The target is the mRNA interferase toxin YafO from Escherichia coli.

Target sequence: MRVFKTKLIRLQLTAEELDALTADFISYKRDGVLPDIFGRDALYDDSFTWPLIKFERVAHIHLANENNPFPPQLRQFSRTNDEAHLVYCQGAFDEQAWLLIAILKPEPHKLARDNNQMHKIGKMAEAFRMRF

Starting nanobody sequence: EVQLVESGGGLVQPGGSLTLSCAASGFTVSTNAMAWYRQAPGKKRELVAGIIGSGSTKYADSVKGRFTISRDNAKNSVYLQMNSLRAEDTAVYYCAASIPTRGVPPTLRIYWGQGTLVTVSS

The predicted pose of the binder on its target:
């Protein structure tokens, strides 16, 4: 199992935070173990979802915030009462390839309706799925 | 029930052309990643051509400029047009689909057809 990361998520997290998140993601997707910081995990598929996000099967995982205690390594995502979402996708031709794209915060629902930002995220997923 | 049925394989001379077809059922071709793979005797199965949900296509270097993947949404089918065939293109060709599983968490699984044999020989 290979977990790739975009330049965007590498700018949003320290190396230590990203390594911890990656380990949790691997434990979750490979072994079926739900990490304490992971909540709901779903494709973006509502009527407001940007078309490229739907076509490239982009998904999100709800991350813990100040209202739900976090492990110290992800505490920066809980500085407000707002939720944070991990945006990711799986390879199109390689079941074992995964891409961590971005953290949407502090208002992930509002950010996911920003079509310009979601188009950029969708292009990252498209480029990844063309290779994997 | 997901099914992929390949057809159009056969014997062709070097430099010749063939069109492979893949009829899909149990899912919609237009919204899922589709691919053609091939496996020659004693070799690993390799990706030949793919088309993803956005319609973007990719090809193995060995077939670029000679092979074209396309889909027909009305017939729920995928095609591989093979031109300028060479002896090294001899293989069993498989249609494949990358489809979301139902349930949680969302994951994609690759489904395979039975294969169709292409032989390129004088």
């Amino acid at each position: 199992m290979r977990v790739f990361k975009t330049k965007l998520i590498r700018l949003q997290l320290t190396a230590e935070e990203l390594d911890a998140l990656t380990a949790d993601f691997i434990s979750y997707k490979r072994d079926g173990v739900l990490p304490d910081i992971f909540g709901r995990d779903a494709l973006y598929d509502d009527s407001f979802t940007w078309p490229l996000i739907k076509f490239e099967r982009v998904a999100h995982i709800h991350l813990a915030n100040e209202n739900n205690p976090f492990p110290p390594q992800l505490r920066q995502f809980s500085r407000t009462n707002d939720e944070a979402h991990l945006v990711y996708c799986q390879g199109a031709f390689d079941e074992q390839a995964w891409l961590l794209i971005a953290i949407l915060k502090p208002e992930p629902h509002k950010l996911a309706r920003d079509n310009n930002q979601m188009h950029k995220i969708g292009k990252m997923a498209e480029a990844f799925r063309m290779r994997f | 029930e997901v099914q992929l049925v390949e057809s159009g394989g056969g014997l062709v001379q070097p430099g010749g052309s063939l069109t492979l077809s893949c009829a899909a059922s149990g899912f919609t071709v237009s919204t899922n990643a589709m691919a053609w793979y091939r496996q020659a005797p004693g070799k690993k199965r390799e990706l030949v051509a793919g088309i993803i949900g956005s319609g973007s296509t990719k090809y193995a270097d060995s077939v670029k400029g000679r092979f074209t993947i396309s889909r027909d949404n009305a017939k729920n089918s995928v095609y591989l047009q093979m031109n300028s065939l060479r002896a090294e293109d001899t293989a069993v060709y498989y249609c494949a689909a990358s489809i979301p599983t139902r349930g949680v968490p969302p994951t994609l699984r690759i489904y395979w057809g039975q294969g169709t044999l292409v032989t390129v020989s004088s």

All structures and binding outcomes described here are computed, not measured.

The first variant is S98Y/L108Y, both in the binder's CDR3. Ser98 hydrogen-bonds to the backbone of target Ala92, while Leu108 lies against target Gln90 and bonds to it through its own backbone. The variant ranks lower than the starting design and is dropped. Tyr98 now rests on target Phe93 and Tyr108 on Glu95, but the original bonds are gone, as are two from CDR1 to target Arg57. Making room for two rings probably displaces the neighbouring loops.

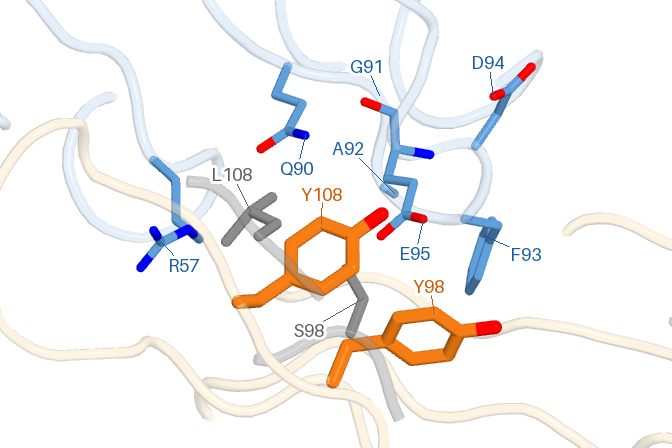
S98Y/L108Y near target Arg57, Gln90, Phe93 and Glu95, with old side chains in gray, new ones in orange and target residues in blue. Only one of the repeated predictions is pictured each time, with dashes for its possible hydrogen bonds; the text follows the consensus of the predictions, so the two can differ.

V104R/T107Y changes two CDR3 residues that only graze the target, Val104 at Asp41 and Thr107 at Gln90 and Trp98. The pair is predicted to bind more tightly and becomes the best design so far. Tyr107 packs against target Trp98, whereas Arg104 sits near the like charge of target Arg40. The aromatic contact seems the likelier source of the gain, though neither replacement is tested alone.

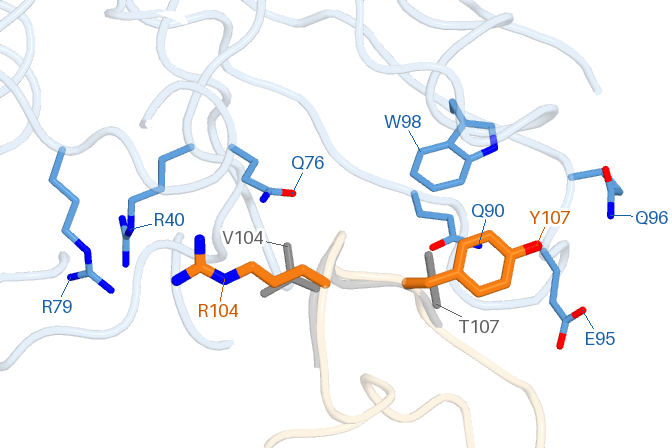
V104R/T107Y with target Arg40, Gln76, Gln90 and Trp98.

In CDR2, I52L/K58R replaces an isoleucine lying against target Glu56, Phe93, Glu126 and Met130, and a lysine that touches Phe93 and Met130 and bonds to the latter's backbone. The ranking hardly moves, and neither is kept. Leu52 trades target Glu126 for Arg129, and Arg58 shifts its hydrogen bond to the backbone of target Arg131. These conservative changes appear to exchange contacts of similar worth.

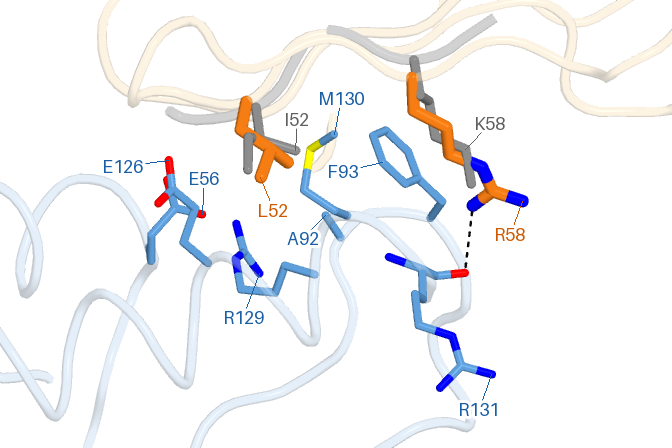
I52L/K58R with target Glu56, Phe93, Glu126, Arg129, Met130 and Arg131.

Next comes T31I/I110A. Thr31 in CDR1 touches target Phe55 and bonds through its backbone to Arg57; Ile110 in CDR3 covers target Phe93 and Glu95. The pair is predicted to be harmless but offers no gain and is set aside. Ile31 keeps only the Phe55 contact. Ala110 loses the packing yet retains its backbone bond to Glu95, which may matter more here than the side chain does.

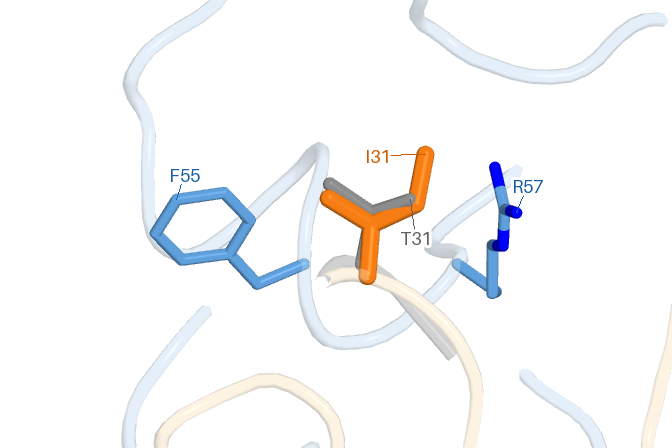
T31I beside target Phe55 and Arg57.

A35Y/S54G alters CDR1 Ala35, which sits against target Phe93, and CDR2 Ser54, which hydrogen-bonds to target Glu56 and Glu126. The modelled interface deteriorates, so both original residues stay. Tyr35 reaches the backbone of target Ala92, but Gly54 bonds to neither glutamate, and binder Ile52 comes away from Glu56 and Phe93. Removing a donor between two carboxylates could explain the loss, as could crowding around Phe93.

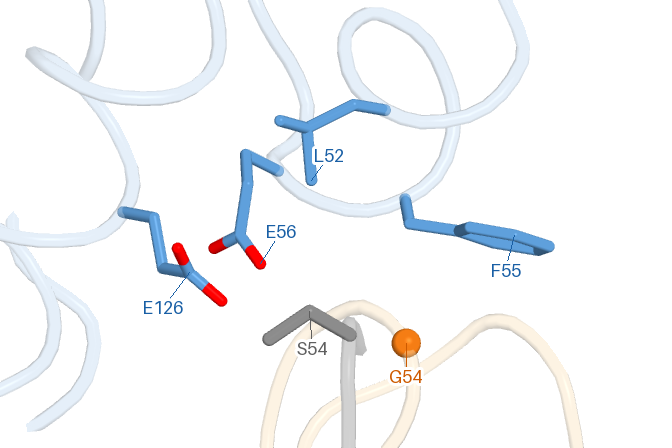
S54G with target Leu52, Phe55, Glu56 and Glu126.

I52L/P105I revisits the binder isoleucine beside target Phe93 and Met130, and replaces a CDR3 proline resting on target Tyr28 and Asp41. This variant ranks slightly higher, and both replacements are carried forward. Binder Leu52 again reaches target Arg129, while Ile105 spreads over target Tyr28, Lys29 and Gly32. Since I52L brought no gain in its earlier pairing, the new packing at 105 is a plausible but unproven cause.

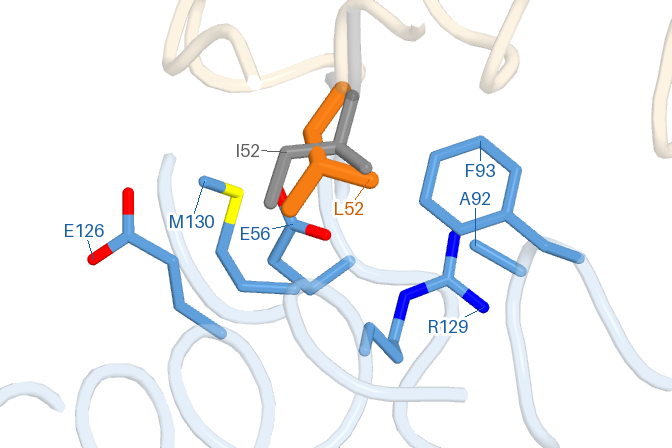
I52L among target Glu56, Phe93, Glu126, Arg129 and Met130.

N32E/S98W replaces CDR1 Asn32, which hydrogen-bonds to target Arg57, and binder Ser98, now only brushing target Gly91 and Ala92. The result is predicted to bind far more weakly and is discarded. Glu32 forms a salt bridge with Arg57, and Trp98 lies on target Ala92 and Phe93, but binder Ile110 loses Phe93, and Thr31 and Ser54 each lose a contact too. Both variants with a large ring at 98 fare worse, suggesting that space there is tight, although each carries a second change.

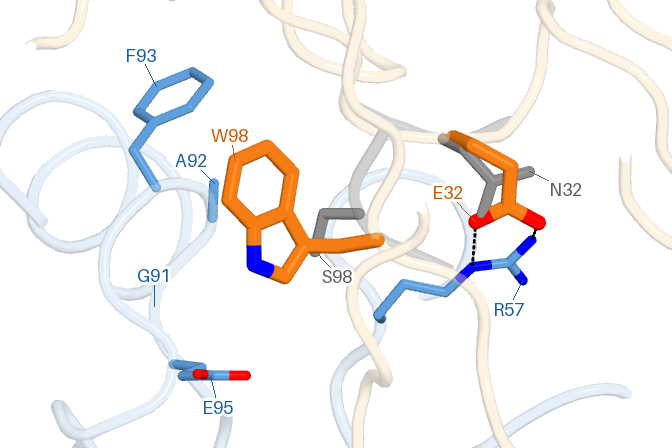
N32E/S98W with target Arg57, Gly91, Ala92 and Phe93.

In R104P/R109K, the first binder arginine hydrogen-bonds to target Gln76 and the second just skims target Glu95. Predicted affinity is essentially unchanged, and the best design so far stands. Pro104 gives up the bond and makes only glancing contacts, while Lys109 remains loosely placed by Glu95. The bond to Gln76 therefore seems dispensable.

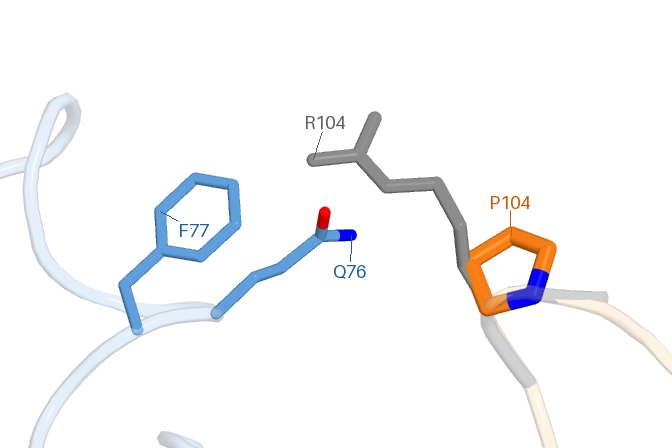
R104P near target Gln76 and Phe77.

I105T/I110R puts polar residues in place of two CDR3 isoleucines, one on target Tyr28, Lys29 and Gly32, the other on Phe93 and Glu95. It ranks about level and is not retained. Thr105 moves to target Asp41, and Arg110 bonds to the Phe93 backbone while keeping its own backbone bond to Glu95. Binder Pro106 also gains target Leu43 and Ala59, so the loop may compensate by settling differently.

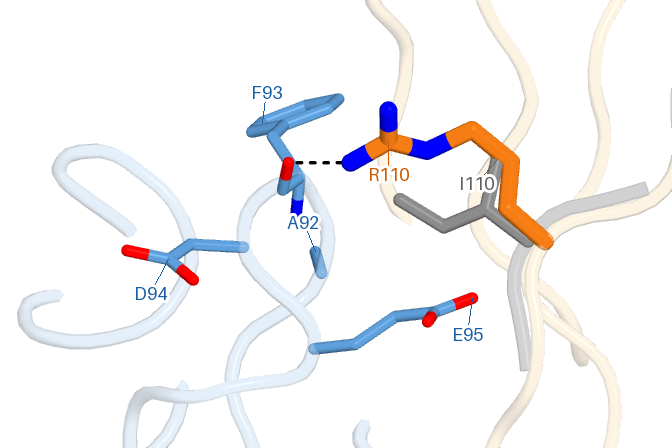
I110R alongside target Ala92, Phe93, Asp94 and Glu95.

M34E/S54H changes CDR1 Met34, which scarcely reaches target Phe93, and the binder serine bridging target Glu56 and Glu126. No real change in affinity is expected, and the pair is left behind. Glu34 stays marginal. His54 bonds to both glutamates and adds packing on target Leu52 and Phe55. Unlike glycine, histidine has a side chain that donates hydrogen bonds, which may be why it is tolerated.

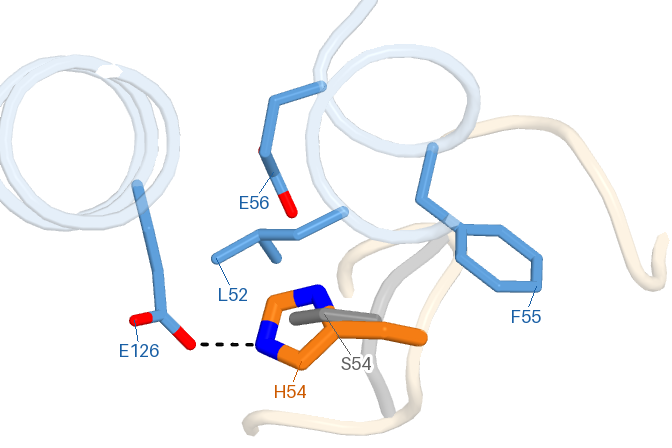
S54H with target Leu52, Phe55, Glu56 and Glu126.

K58E/R104L removes two positive charges from the binder: Lys58, on target Phe93 and Met130, and Arg104, bonded to target Gln76. The ranking holds steady, and neither replacement is adopted. Glu58 keeps only the packing on Met130, and Leu104 lightly touches target Asp41. That a charge reversal is tolerated suggests that position 58 does not depend on charge.

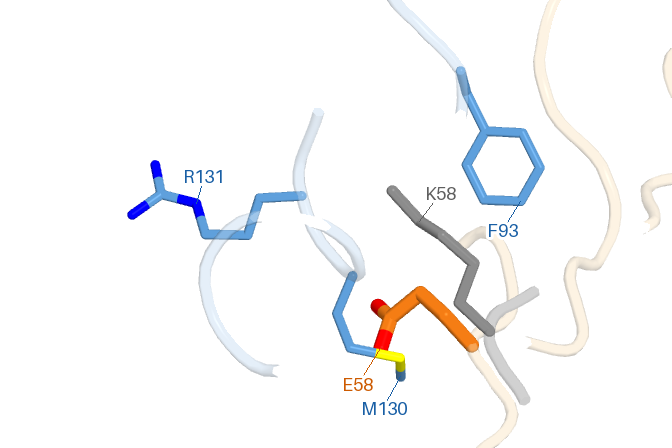
K58E beside target Phe93, Met130 and Arg131.

With I105M/L108N, the binder residues replaced are Ile105, on target Tyr28, Lys29 and Gly32, and Leu108, on target Arg57 and Gln90. The modelled interface is neither better nor worse, so the design stays as it is. Met105 still covers Tyr28 and Lys29. Asn108 preserves the backbone bond to Gln90 and adds a bond to the backbone of target Gly91. Tyr108 lost Gln90 in a lower-ranking variant, hinting that this anchor matters more than hydrophobicity.

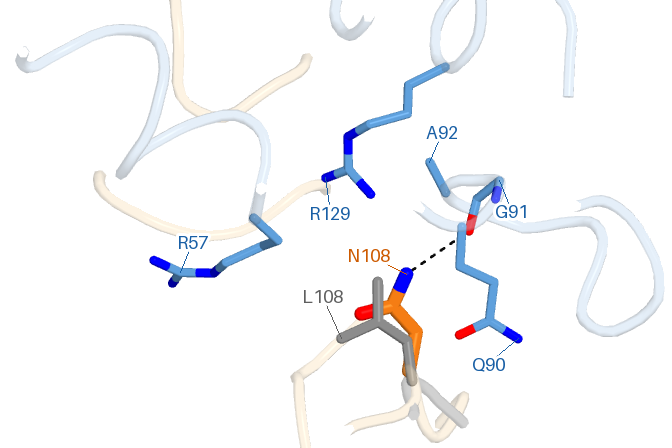
L108N with target Arg57, Gln90, Gly91 and Ala92.

R104P/Y107R replaces binder Arg104, bonded to target Gln76, and Tyr107, which lies against target Trp98. It is expected to enhance affinity slightly and becomes the best design so far. Pro104 makes little contact, while Arg107 stays on Trp98 and adds a hydrogen bond to the backbone of target Lys29. Binder Arg109 also forms a salt bridge with target Glu95. R104P gave no gain in its earlier pairing, so arginine's ability both to cover a ring and to donate a bond is the likelier explanation.

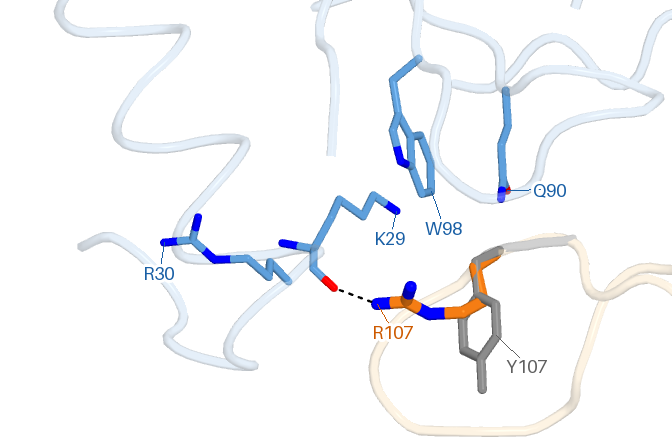
Y107R with target Lys29, Arg30, Gln90 and Trp98.

K58R/P106V changes the binder lysine on target Phe93 and Met130, together with Pro106, which touches target Asp41 and bonds through its backbone to Lys29. Predicted binding is much the same, and the variant is not kept. Arg58 extends to target Arg131, and Val106 to target Ala42 and Leu43. However, binder Arg107 leaves target Trp98 and Arg109 loses its salt bridge, so gains and losses may cancel.

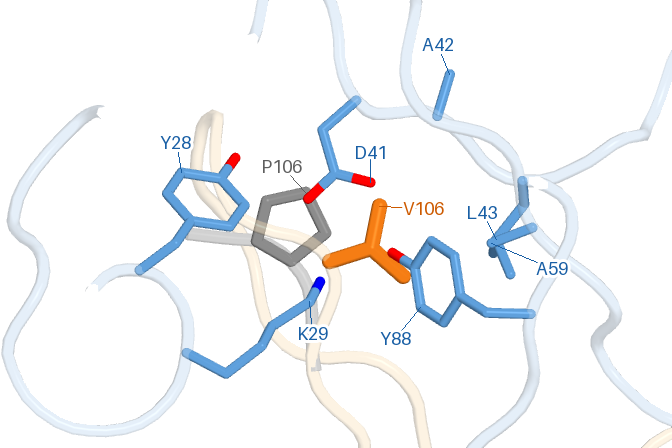
P106V among target Tyr28, Lys29, Asp41, Ala42 and Leu43.

T31F/M34W enlarges two CDR1 residues: Thr31, which touches target Phe55 and bonds to Arg57, and Met34, at the fringe of target Phe93. It ranks on a par with the best design so far, which is retained. Phe31 keeps Phe55 and Trp34 remains peripheral, while binder positions 31 and 32 lose their bonds to Arg57. The contacts do not clearly explain why this costs so little.

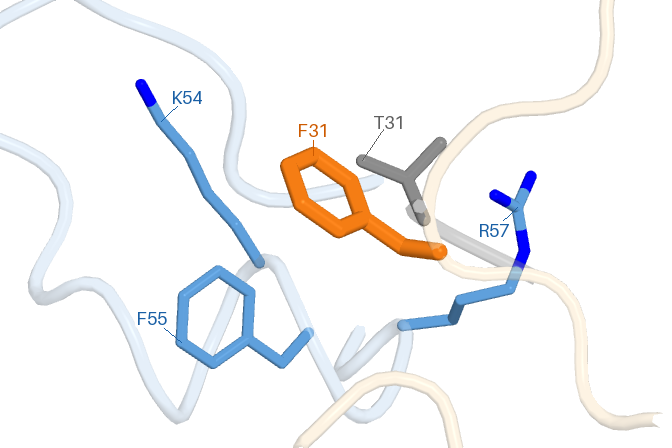
T31F near target Lys54, Phe55 and Arg57.

The best design overall carries I52L/V104P/P105I/T107R. It ranks far higher than the starting nanobody, and its interface is predicted with confidence.

Final sequence: EVQLVESGGGLVQPGGSLTLSCAASGFTVSTNAMAWYRQAPGKKRELVAGILGSGSTKYADSVKGRFTISRDNAKNSVYLQMNSLRAEDTAVYYCAASIPTRGPIPRLRIYWGQGTLVTVSS

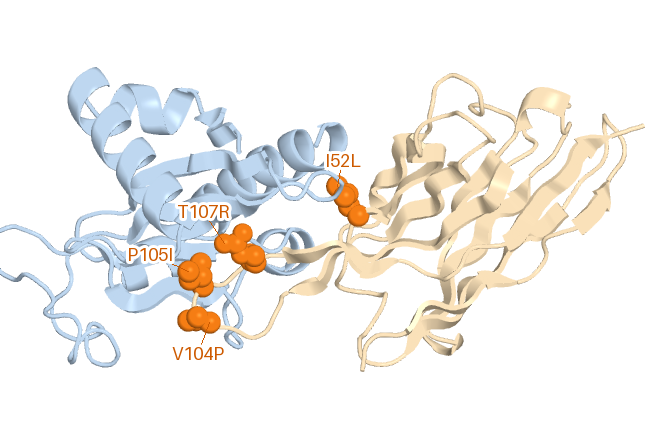
The final complex, with the target in pale blue, the binder in pale orange and side chains that differ from the start as orange spheres.

The predictions favor a binder that surrounds target Phe93 with aliphatic groups, here from Ala35, Leu47, Leu52, Lys58 and Ile110, while binder Tyr37 bonds to its backbone. Beside this patch, they favor a hydrogen-bond donor at binder position 54, serine or histidine, between target Glu56 and Glu126. In CDR3, backbone bonds from 108 and 110 to target Gln90 and Glu95 persist across the tolerated side chains and look worth preserving.

Every predicted gain involves the binder's 104–107 stretch. The favored choices are tyrosine or arginine at 107 against target Trp98 and, less certainly, isoleucine at 105 against Tyr28 and Lys29. Binder positions 31, 34, 58 and 104 accept varied chemistry. The changes to avoid, though seen only in pairs, are large rings at 98 above all, tyrosine at 35 or 108, and glycine at 54: in the models, those variants gain new contacts at the expense of established ones.